Editing a minibinder against a truncated hemoglobin

The target is a group 1 truncated hemoglobin from Rhodobacterales.

Target sequence: MQPLVSRPARSAERHSHDHRQQSEQERFIMNSIAQPSRNLSIFDKYGGIRILRHVIMDYYDRVLDSDVIGHFFEDTDMVKLIDHQTKFFTMVLGGPAHFSDARLASAHKHMRLSHVEFDEAVLLLNETLADAHFAQDDQNTVIAAIEARRRILVA

Starting binder sequence: MKLTKEEAIEVKAKRVKKLAKERGVNLKEKTEEELIEIGEVYGAGDDGDYVLNDKEYLKIIEIALKL

Predicted starting complex, target first:
């Protein structure tokens, strides 16, 4: 129960919520068709920011429990972190958010990861994506995007 | 100098207007919950780390509609 279970998706949902869920899916499809984009971004494919936020929350639950990297977050404002990371990952997954590498570097200058700690963060992210049913190719794409930023995040 | 929250909201509104136009999204036909999501997603960028509530995202949309 603690982290996930009372999702409103099916058990107690009113019919009005069902309408909104369908409308959001239709909007994502229509935006893909109306835009000259040849590919549905990973962000849109997996349900946009509402789903991504839950994925990011699950990820940081694992991070907080990690003996390797959890200590970095003991005094962290997790509400602020989740908000920022959800928006950052919107960009990583091909959504319309934009963050410069300079901003990313500035935001992380107080957290100096070793390569081993970075590897742990990546492992947990990959596990989270797998548990959220991302296709393997999509997992690989996201992980590659994070790996490309290793120099920004490692001391 | 760091942007104030109100300045960040204005920057976000400009981004929302620009992206909605580029993507062919008509903000006037969206529901309130869709507009909040659009404000959050299209407004995300290098303008500060403010955590905004639904009213603030709707304010972003209101400003974007006036631009």
């Amino acid at each position: 129960m603690q982290p996930l279970v009372s999702r409103p998706a099916r058990s107690a949902e009113r019919h009005s919520h069902d309408h909104r869920q369908q409308s959001e899916q239709e909007r994502f499809i229509m935006n893909s068709i109306a835009q000259p984009s040849r590919n549905l971004s990973i962000f849109d494919k997996y349900g946009g920011i509402r789903i991504l936020r839950h994925v990011i929350m699950d990820y940081y639950d694992r991070v907080l429990d990690s003996d390797v990297i959890g200590h970095f977050f003991e005094d962290t404002d997790m509400v602020k972190l989740i908000d920022h990371q959800t928006k950052f990952f919107t960009m990583v997954l091909g959504g319309p958010a934009h963050f410069s590498d300079a901003r990313l570097a500035s935001a992380h200058k107080h957290m100096r990861l070793s390569h081993v700690e970075f590897d742990e963060a990546v492992l947990l992210l990959n596990e989270t994506l797998a548990d959220a049913h991302f296709a393997q190719d999509d997992q690989n794409t996201v992980i590659a995007a994070i790996e490309a930023r290793r120099r920004i995040l490692v001391a | 100098m760091k942007l104030t929250k109100e300045e960040a909201i204005e920057v976000k509104a400009k981004r929302v207007k620009k992206l909605a136009k580029e993507r062919g999204v008509n903000l006037k036909e969206k529901t309130e919950e869709e507009l909040i999501e659009i404000g959050e997603v299209y407004g995300a960028g290098d303008d500060g780390d403010y955590v905004l509530n639904d009213k603030e995202y709707l304010k972003i949309i209101e400003i974007a509609l006036k631009l």

Nothing here comes from a measurement; every structure and every outcome is a prediction.

1. Grafting Val41Ala onto the starting design improves its predicted grip on the target. Val41, in the binder's second helix, rests against the target's Phe43, Ile49 and Pro96, and in this model alanine keeps only Ile49. Nearby, the binder's Glu33 gains a salt bridge to target Arg50, and its Glu37 settles against the same arginine. The smaller side chain may let the helix seat more comfortably. This variant becomes the current lead.

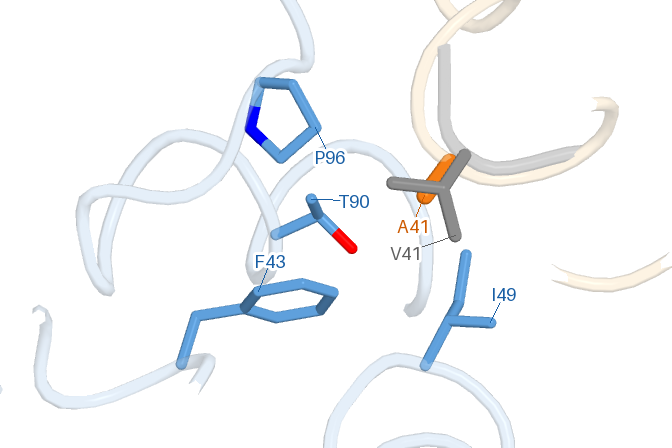
Val41Ala, with the old side chain in gray, the new one in orange, and target residues Phe43, Ile49, Thr90 and Pro96 in blue. These views use one predicted model apiece and draw its polar contacts as dashes; the text goes by what most predictions agree on, which may be fewer bonds.

2. As a variant of the current lead, Glu34Gln is predicted to be a weaker binder. Neither side chain at this second-helix position keeps steady contact with the target. Elsewhere, binder Asp49 stops touching target Lys80, and binder Lys12 is no longer near the like charge of target Lys87. These shifts do not clearly explain the result, and the edit is dropped.

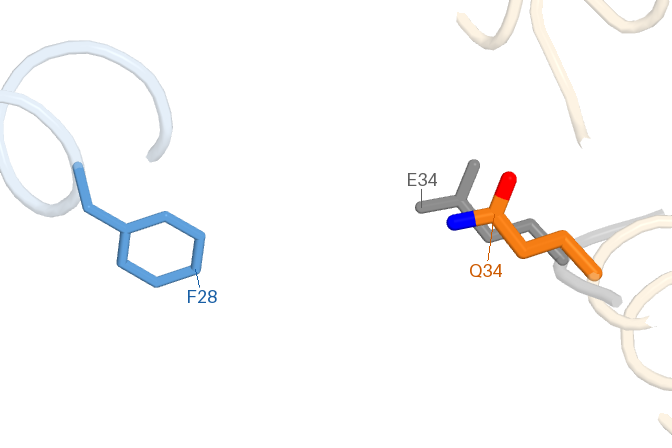
Glu34Gln, shown with target Phe28.

3. Against the target, the Asp49Glu form is expected to perform worse than the current lead. Asp49, in the binder loop after the second helix, leans on target Lys80 and forms a salt bridge with target Arg103. Glutamate pairs with both, which looks attractive on paper. Its extra flexibility may cost more than the new pairing returns, so aspartate stays.

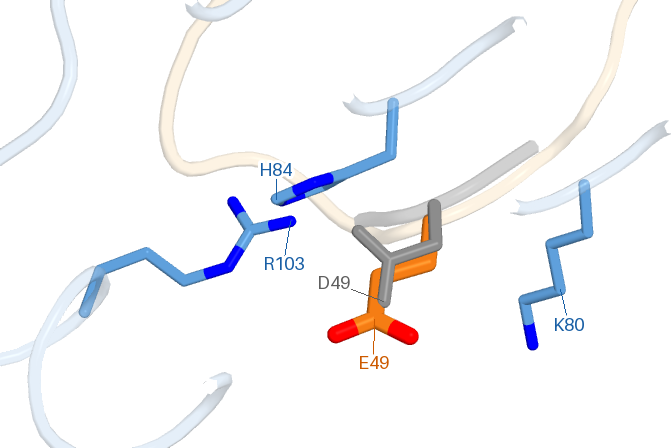
Asp49Glu beside target Lys80, His84 and Arg103.

4. With Gly48Asp installed, the design is predicted to be a superior binder. The loop glycine only grazes target Arg103. Aspartate lies against target Lys87 and forms a salt bridge with it, while the binder backbone at positions 46 and 48 hydrogen-bonds to Arg103. These gains seem to outweigh the nearby negative charge of target Asp83 and some lost packing on target Phe99 and Lys80. The edit joins the current lead.

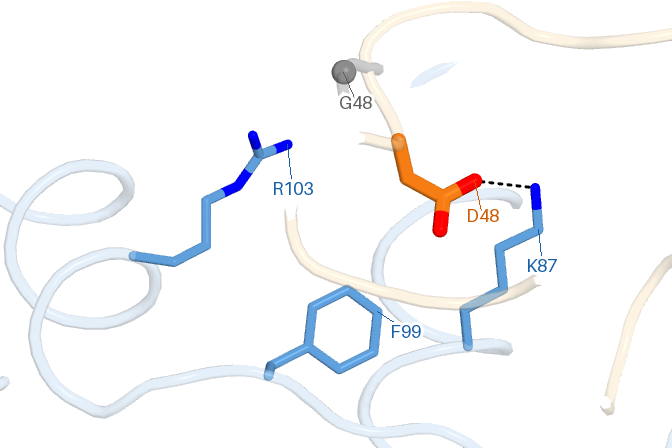
Gly48Asp with target Lys87, Phe99 and Arg103.

5. Introducing Glu40Asp into the current lead loosens its modelled grip. Glu40, in the second helix, touches target Ile49 and pairs with target Arg53, close to the like charge of target Asp83. Aspartate keeps all of this and adds a salt bridge to target Lys87, so the contacts do not account for the decline. The binder keeps Glu40.

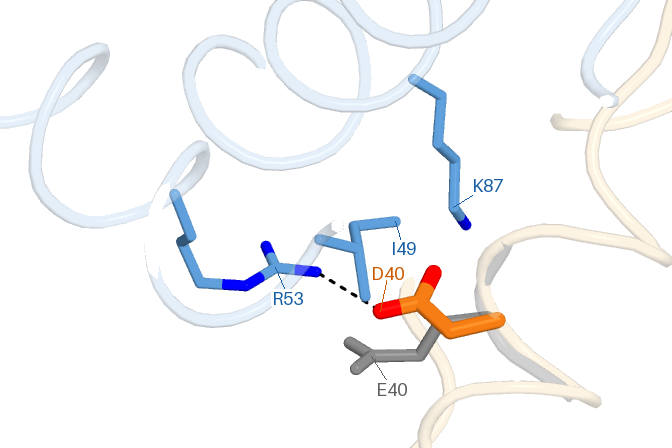
Glu40Asp among target Ile49, Arg53 and Lys87.

6. The Asp48Glu variant is computed to bind about as well as the current lead. The longer acid retains the packing and salt bridge with target Lys87 and remains near target Asp83. It also reaches target Phe99, and its backbone hydrogen bond moves from the target's Arg103 to His84. Charge appears to matter more than length here, and Asp48 stays.

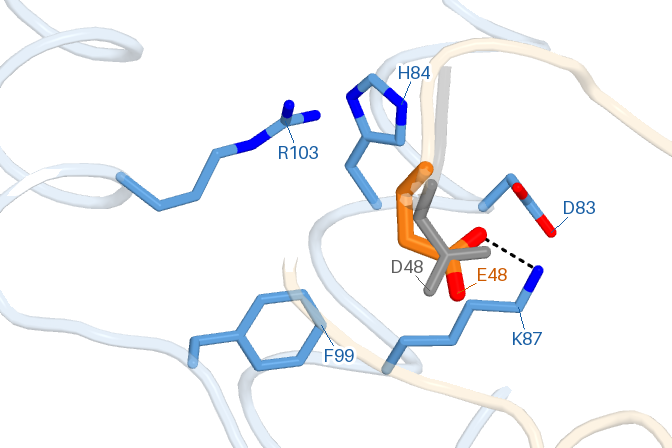
Asp48Glu with target Asp83, His84, Lys87, Phe99 and Arg103.

7. The Ala44Phe form is predicted to perform far worse than the current lead. The binder's loop residue Ala44 nestles among target Lys87, Ala97 and Phe99, and makes a backbone-to-backbone hydrogen bond with target His98. Phenylalanine adds contact with target Phe88 but loses that bond. Binder Ala41 also leaves target Pro96, and binder Asp48 stops packing against Lys87. The ring probably wedges the loop out of position, and it is not kept.

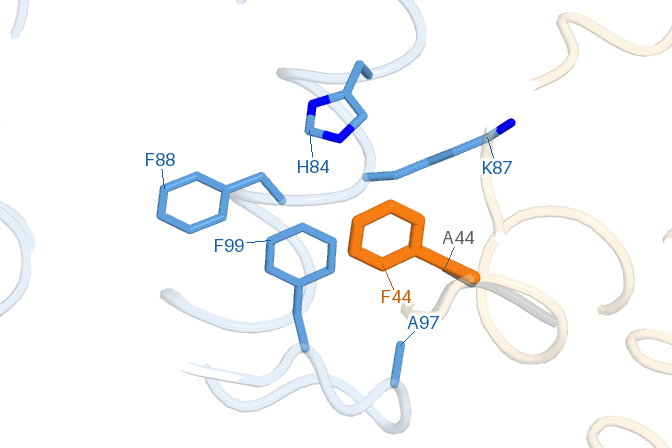
Ala44Phe among target His84, Lys87, Phe88, Ala97 and Phe99.

8. With Ala20Val, Ala41Val and Ala44Asn installed, the design is expected to be a far inferior binder. Position 20, in the first helix, has no lasting target contact either way, and Val41 regains target Phe43. Asn44 hydrogen-bonds to the backbone of target Lys87 but gives up the target's Ala97, His98 and Phe99, while binder Asp48 loses its hold on Lys87. Disruption of the loop is a plausible cause, though no single edit can be blamed. All three are discarded.

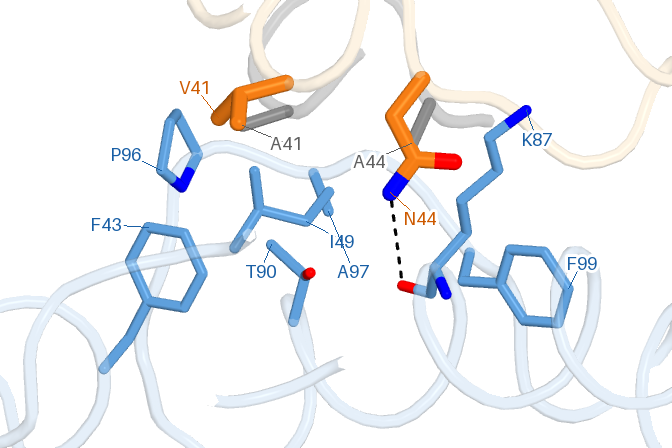
Ala44Asn and Ala41Val with target residues including Phe43, Ile49, Lys87 and Phe99.

9. Grafting Ala41Leu onto the current lead greatly loosens its predicted grip. In the current lead, alanine touches target Ile49 and Pro96, and leucine extends this to target Phe43 and Thr90. However, binder Ala44 loses target Ala97 and its backbone bond to target His98. Bulk on the helix seems to prop the neighboring loop away from the target, so Ala41 remains.

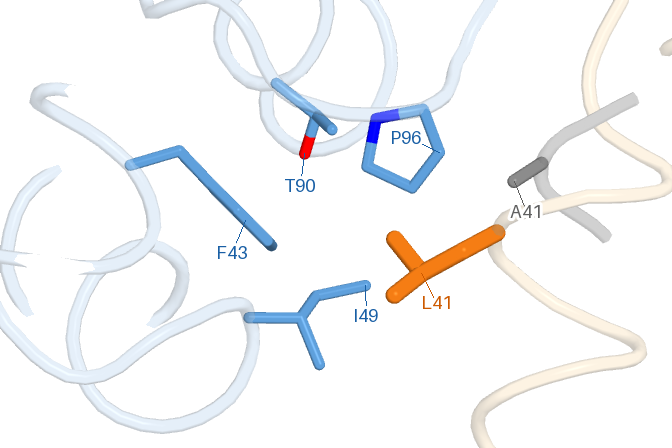
Ala41Leu beside target Phe43, Ile49, Thr90 and Pro96.

10. The variant combining Glu37Tyr, Tyr42Glu and Asp49Glu is modelled as a much weaker binder than the current lead. Beforehand, second-helix Glu37 lies against target Ile49 and pairs with target Arg50, binder Tyr42 covers target Pro96, and binder Asp49 pairs with target Arg103. Afterward the binder cannot be placed reliably, leaving no new contacts to interpret. Removing an acid beside an arginine and putting one against a proline could both hurt, and Asp49Glu is already unfavorable alone. None is kept.

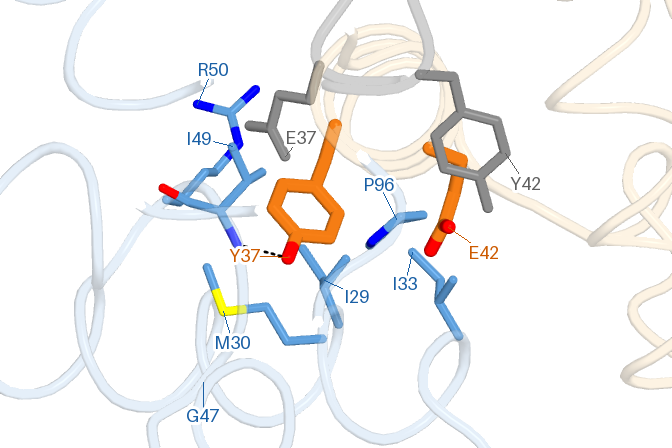
Glu37Tyr and Tyr42Glu with target residues including Ile49, Arg50 and Pro96.

11. Against the target, the Asp46Glu form is computed to do worse than the current lead. The binder's loop residue Asp46 hydrogen-bonds to the side chain and backbone of target Ser100, and holds target Arg103 through packing and a backbone hydrogen bond. Glutamate keeps Ser100 but lets go of Arg103. Binder Ala44 also loses target His98 and Phe99, and binder Ala41 loses target Pro96. The extra methylene may push the loop out of register, and Asp46 stays.

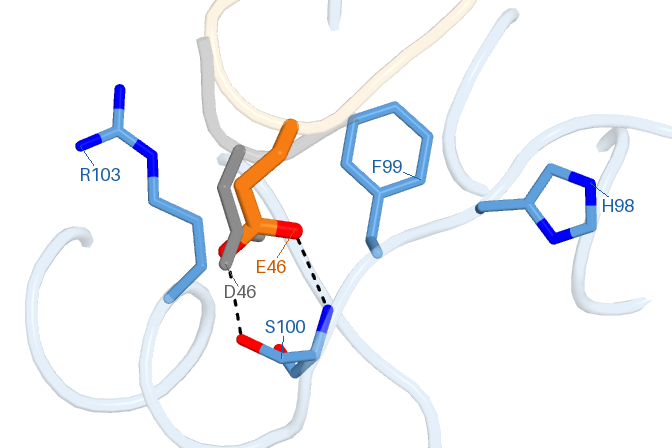
Asp46Glu with target His98, Phe99, Ser100 and Arg103.

12. With Asp49Pro in place, the design is predicted to be an inferior binder. The salt bridge to target Arg103 disappears, and proline only brushes target Lys80. Backbone hydrogen bonds from binder Ala44 to target His98 and from binder Asp48 to Arg103 go too, suggesting that the rigid ring distorts the loop as well as removing a charge. The edit is dropped.

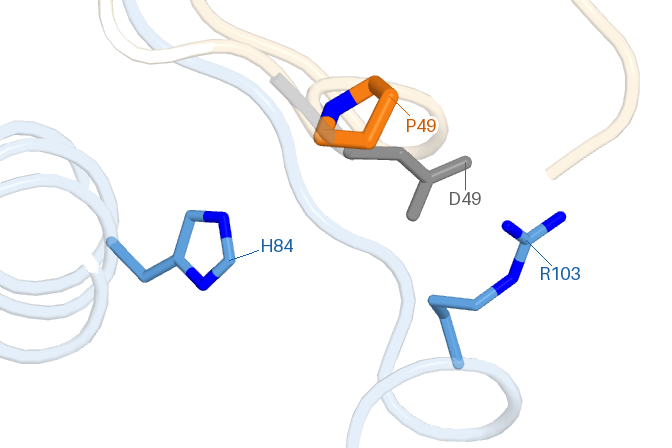
Asp49Pro beside target His84 and Arg103.

13. Adding Leu19Asn, Glu33Asp and Glu34Gln to the current lead improves its computed grip. Leu19, in the first helix, hardly reaches target Pro96, whereas asparagine hydrogen-bonds to that proline's backbone. Shortening binder residue 33 gives up its salt bridge with target Arg50, which binder Glu40 takes over. Gln34 still has no steady target contact and is unfavorable alone in variant 2, so the other edits are likelier contributors, but neither is tested separately. All three pass into the current lead.

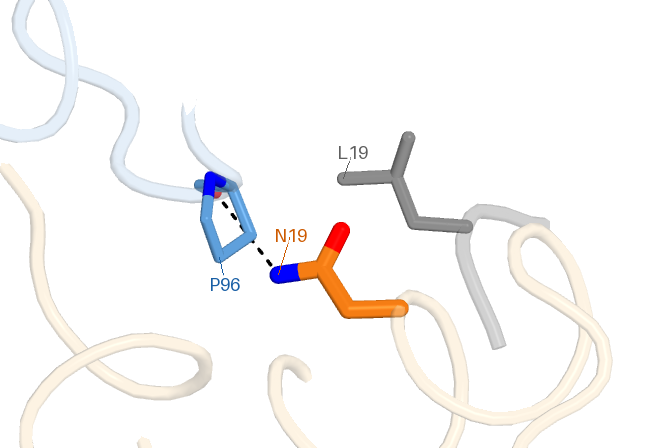
Leu19Asn beside target Pro96.

14. As a variant of the updated lead, Asp46Glu is again predicted to be a weaker binder. This time glutamate keeps its bonds to target Ser100 and lies against the target's Phe99, Ser100 and Arg103, but its backbone bond to Arg103 is gone. Binder Ala44 once more loses its bond to target His98, and binder Glu40 its salt bridge to target Arg50. The repeat suggests that the loop needs the shorter acid here, and Asp46 is retained.

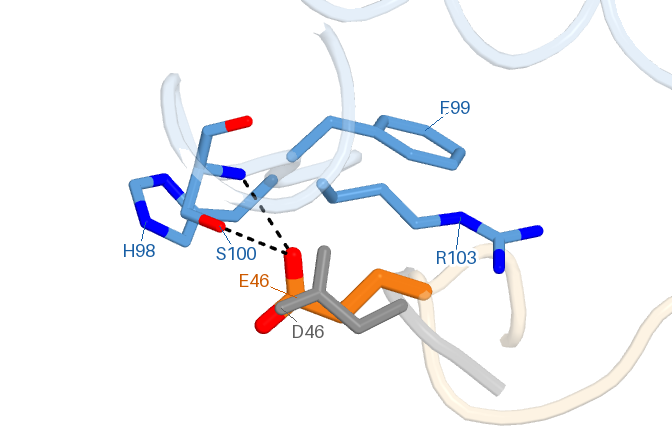
Asp46Glu among target His98, Phe99, Ser100 and Arg103.

15. The form carrying Ala44Trp, Gly45Leu and Val51Glu is expected to perform far worse than the current lead. In the unedited loop, Ala44 fits against the target from Ala97 to Phe99, Gly45 skims target His98 and Phe99, and Val51 rests on target Lys80 and Asp83. No trustworthy binding arrangement emerges for the variant. Crowding at positions 44 and 45 and repulsion from Asp83 are plausible causes that cannot be separated. The edits are discarded.

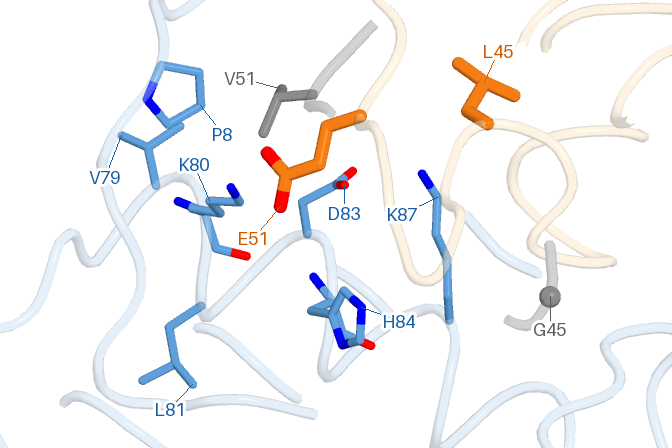
Val51Glu and Gly45Leu laid onto the earlier design's pose, with target residues including Lys80, Asp83, His84 and Lys87.

16. With Glu40His, Asp46Gly and Asp48Gly installed, the design is predicted to be a far inferior binder. These edits remove the acids that engage the target's Arg50 and Arg53, Ser100, and Lys87, respectively, and the prediction no longer settles on a dependable placement. Lost polar contacts and a floppier loop probably both contribute, though each edit's share is unknown. The current lead stands.

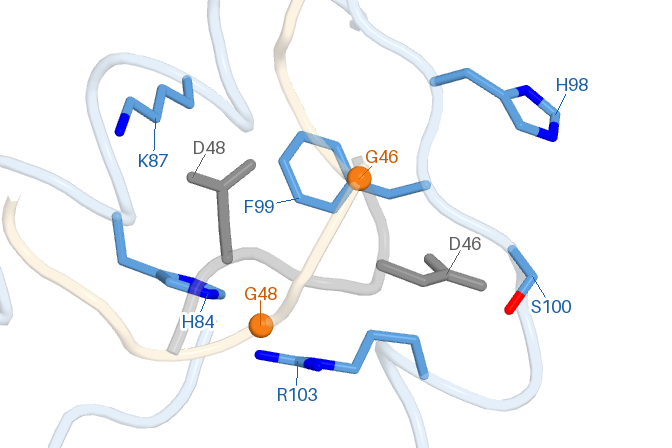
Asp48Gly and Asp46Gly laid onto the earlier design's pose, with target residues including Lys87, Ser100 and Arg103.

17. Grafting Asp49Lys onto the current lead loosens its predicted grip. Reversing the charge removes the salt bridge with target Arg103 and leaves only a glancing contact with target Lys80. A positive side chain is presumably a poor match for these positive neighbors, so Asp49 stays.

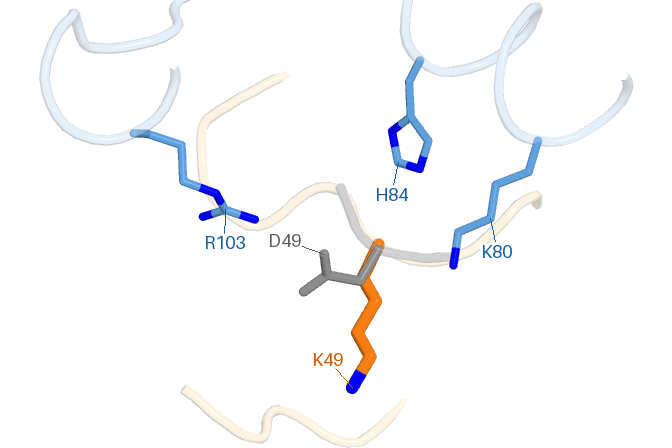
Asp49Lys with target Lys80, His84 and Arg103.

The best design overall is variant 13, which carries Leu19Asn, Glu33Asp, Glu34Gln, Val41Ala and Gly48Asp. It is predicted to bind far better than the starting design, and its interface is modelled with confidence.

Final binder sequence: MKLTKEEAIEVKAKRVKKNAKERGVNLKEKTEDQLIEIGEAYGAGDDDDYVLNDKEYLKIIEIALKL

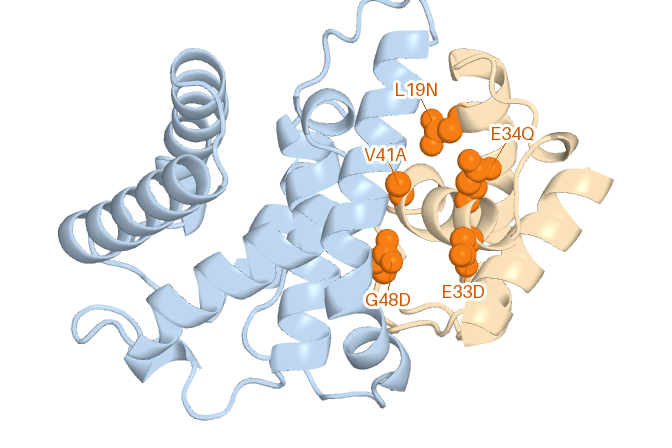
The whole final complex, with the target in pale blue, the binder in pale orange and the side chains that differ from the start as orange spheres.

The predictions favor a binder that lays a close-fitting, acidic loop across this target's positive residues. Binder Asp46 bonds to target Ser100 and Arg103, binder Asp48 pairs with target Lys87, and binder Asp49 pairs with Arg103. Position 48 accepts either acid, but positions 46 and 49 prefer aspartate to glutamate. On the second helix, Glu37 and Glu40 lie against target Ile49 and meet the target's Arg50 and Arg53, with position 40 preferring the longer glutamate.

Small side chains are favored where the binder comes closest. Alanine does better than valine or leucine at position 41, and every variant that enlarges Ala44 fares far worse, although only phenylalanine is tested alone. The backbone bond from Ala44 to target His98 disappears in many of the poorer variants and looks worth protecting. Around this core, the binder's Asn19, Arg23 and Tyr42 meet target Pro96, its Val51 rests on target Lys80 and Asp83, and its Tyr57 hydrogen-bonds to target Lys87, though none of these is tested in isolation.

The predictions argue against bulk at binder positions 41 and 44, proline or lysine at 49, and stripping several interface acids at once. They also caution against judging an edit by its own new contacts, because on this target a side chain can touch more of the surface while its neighbors lose their hold.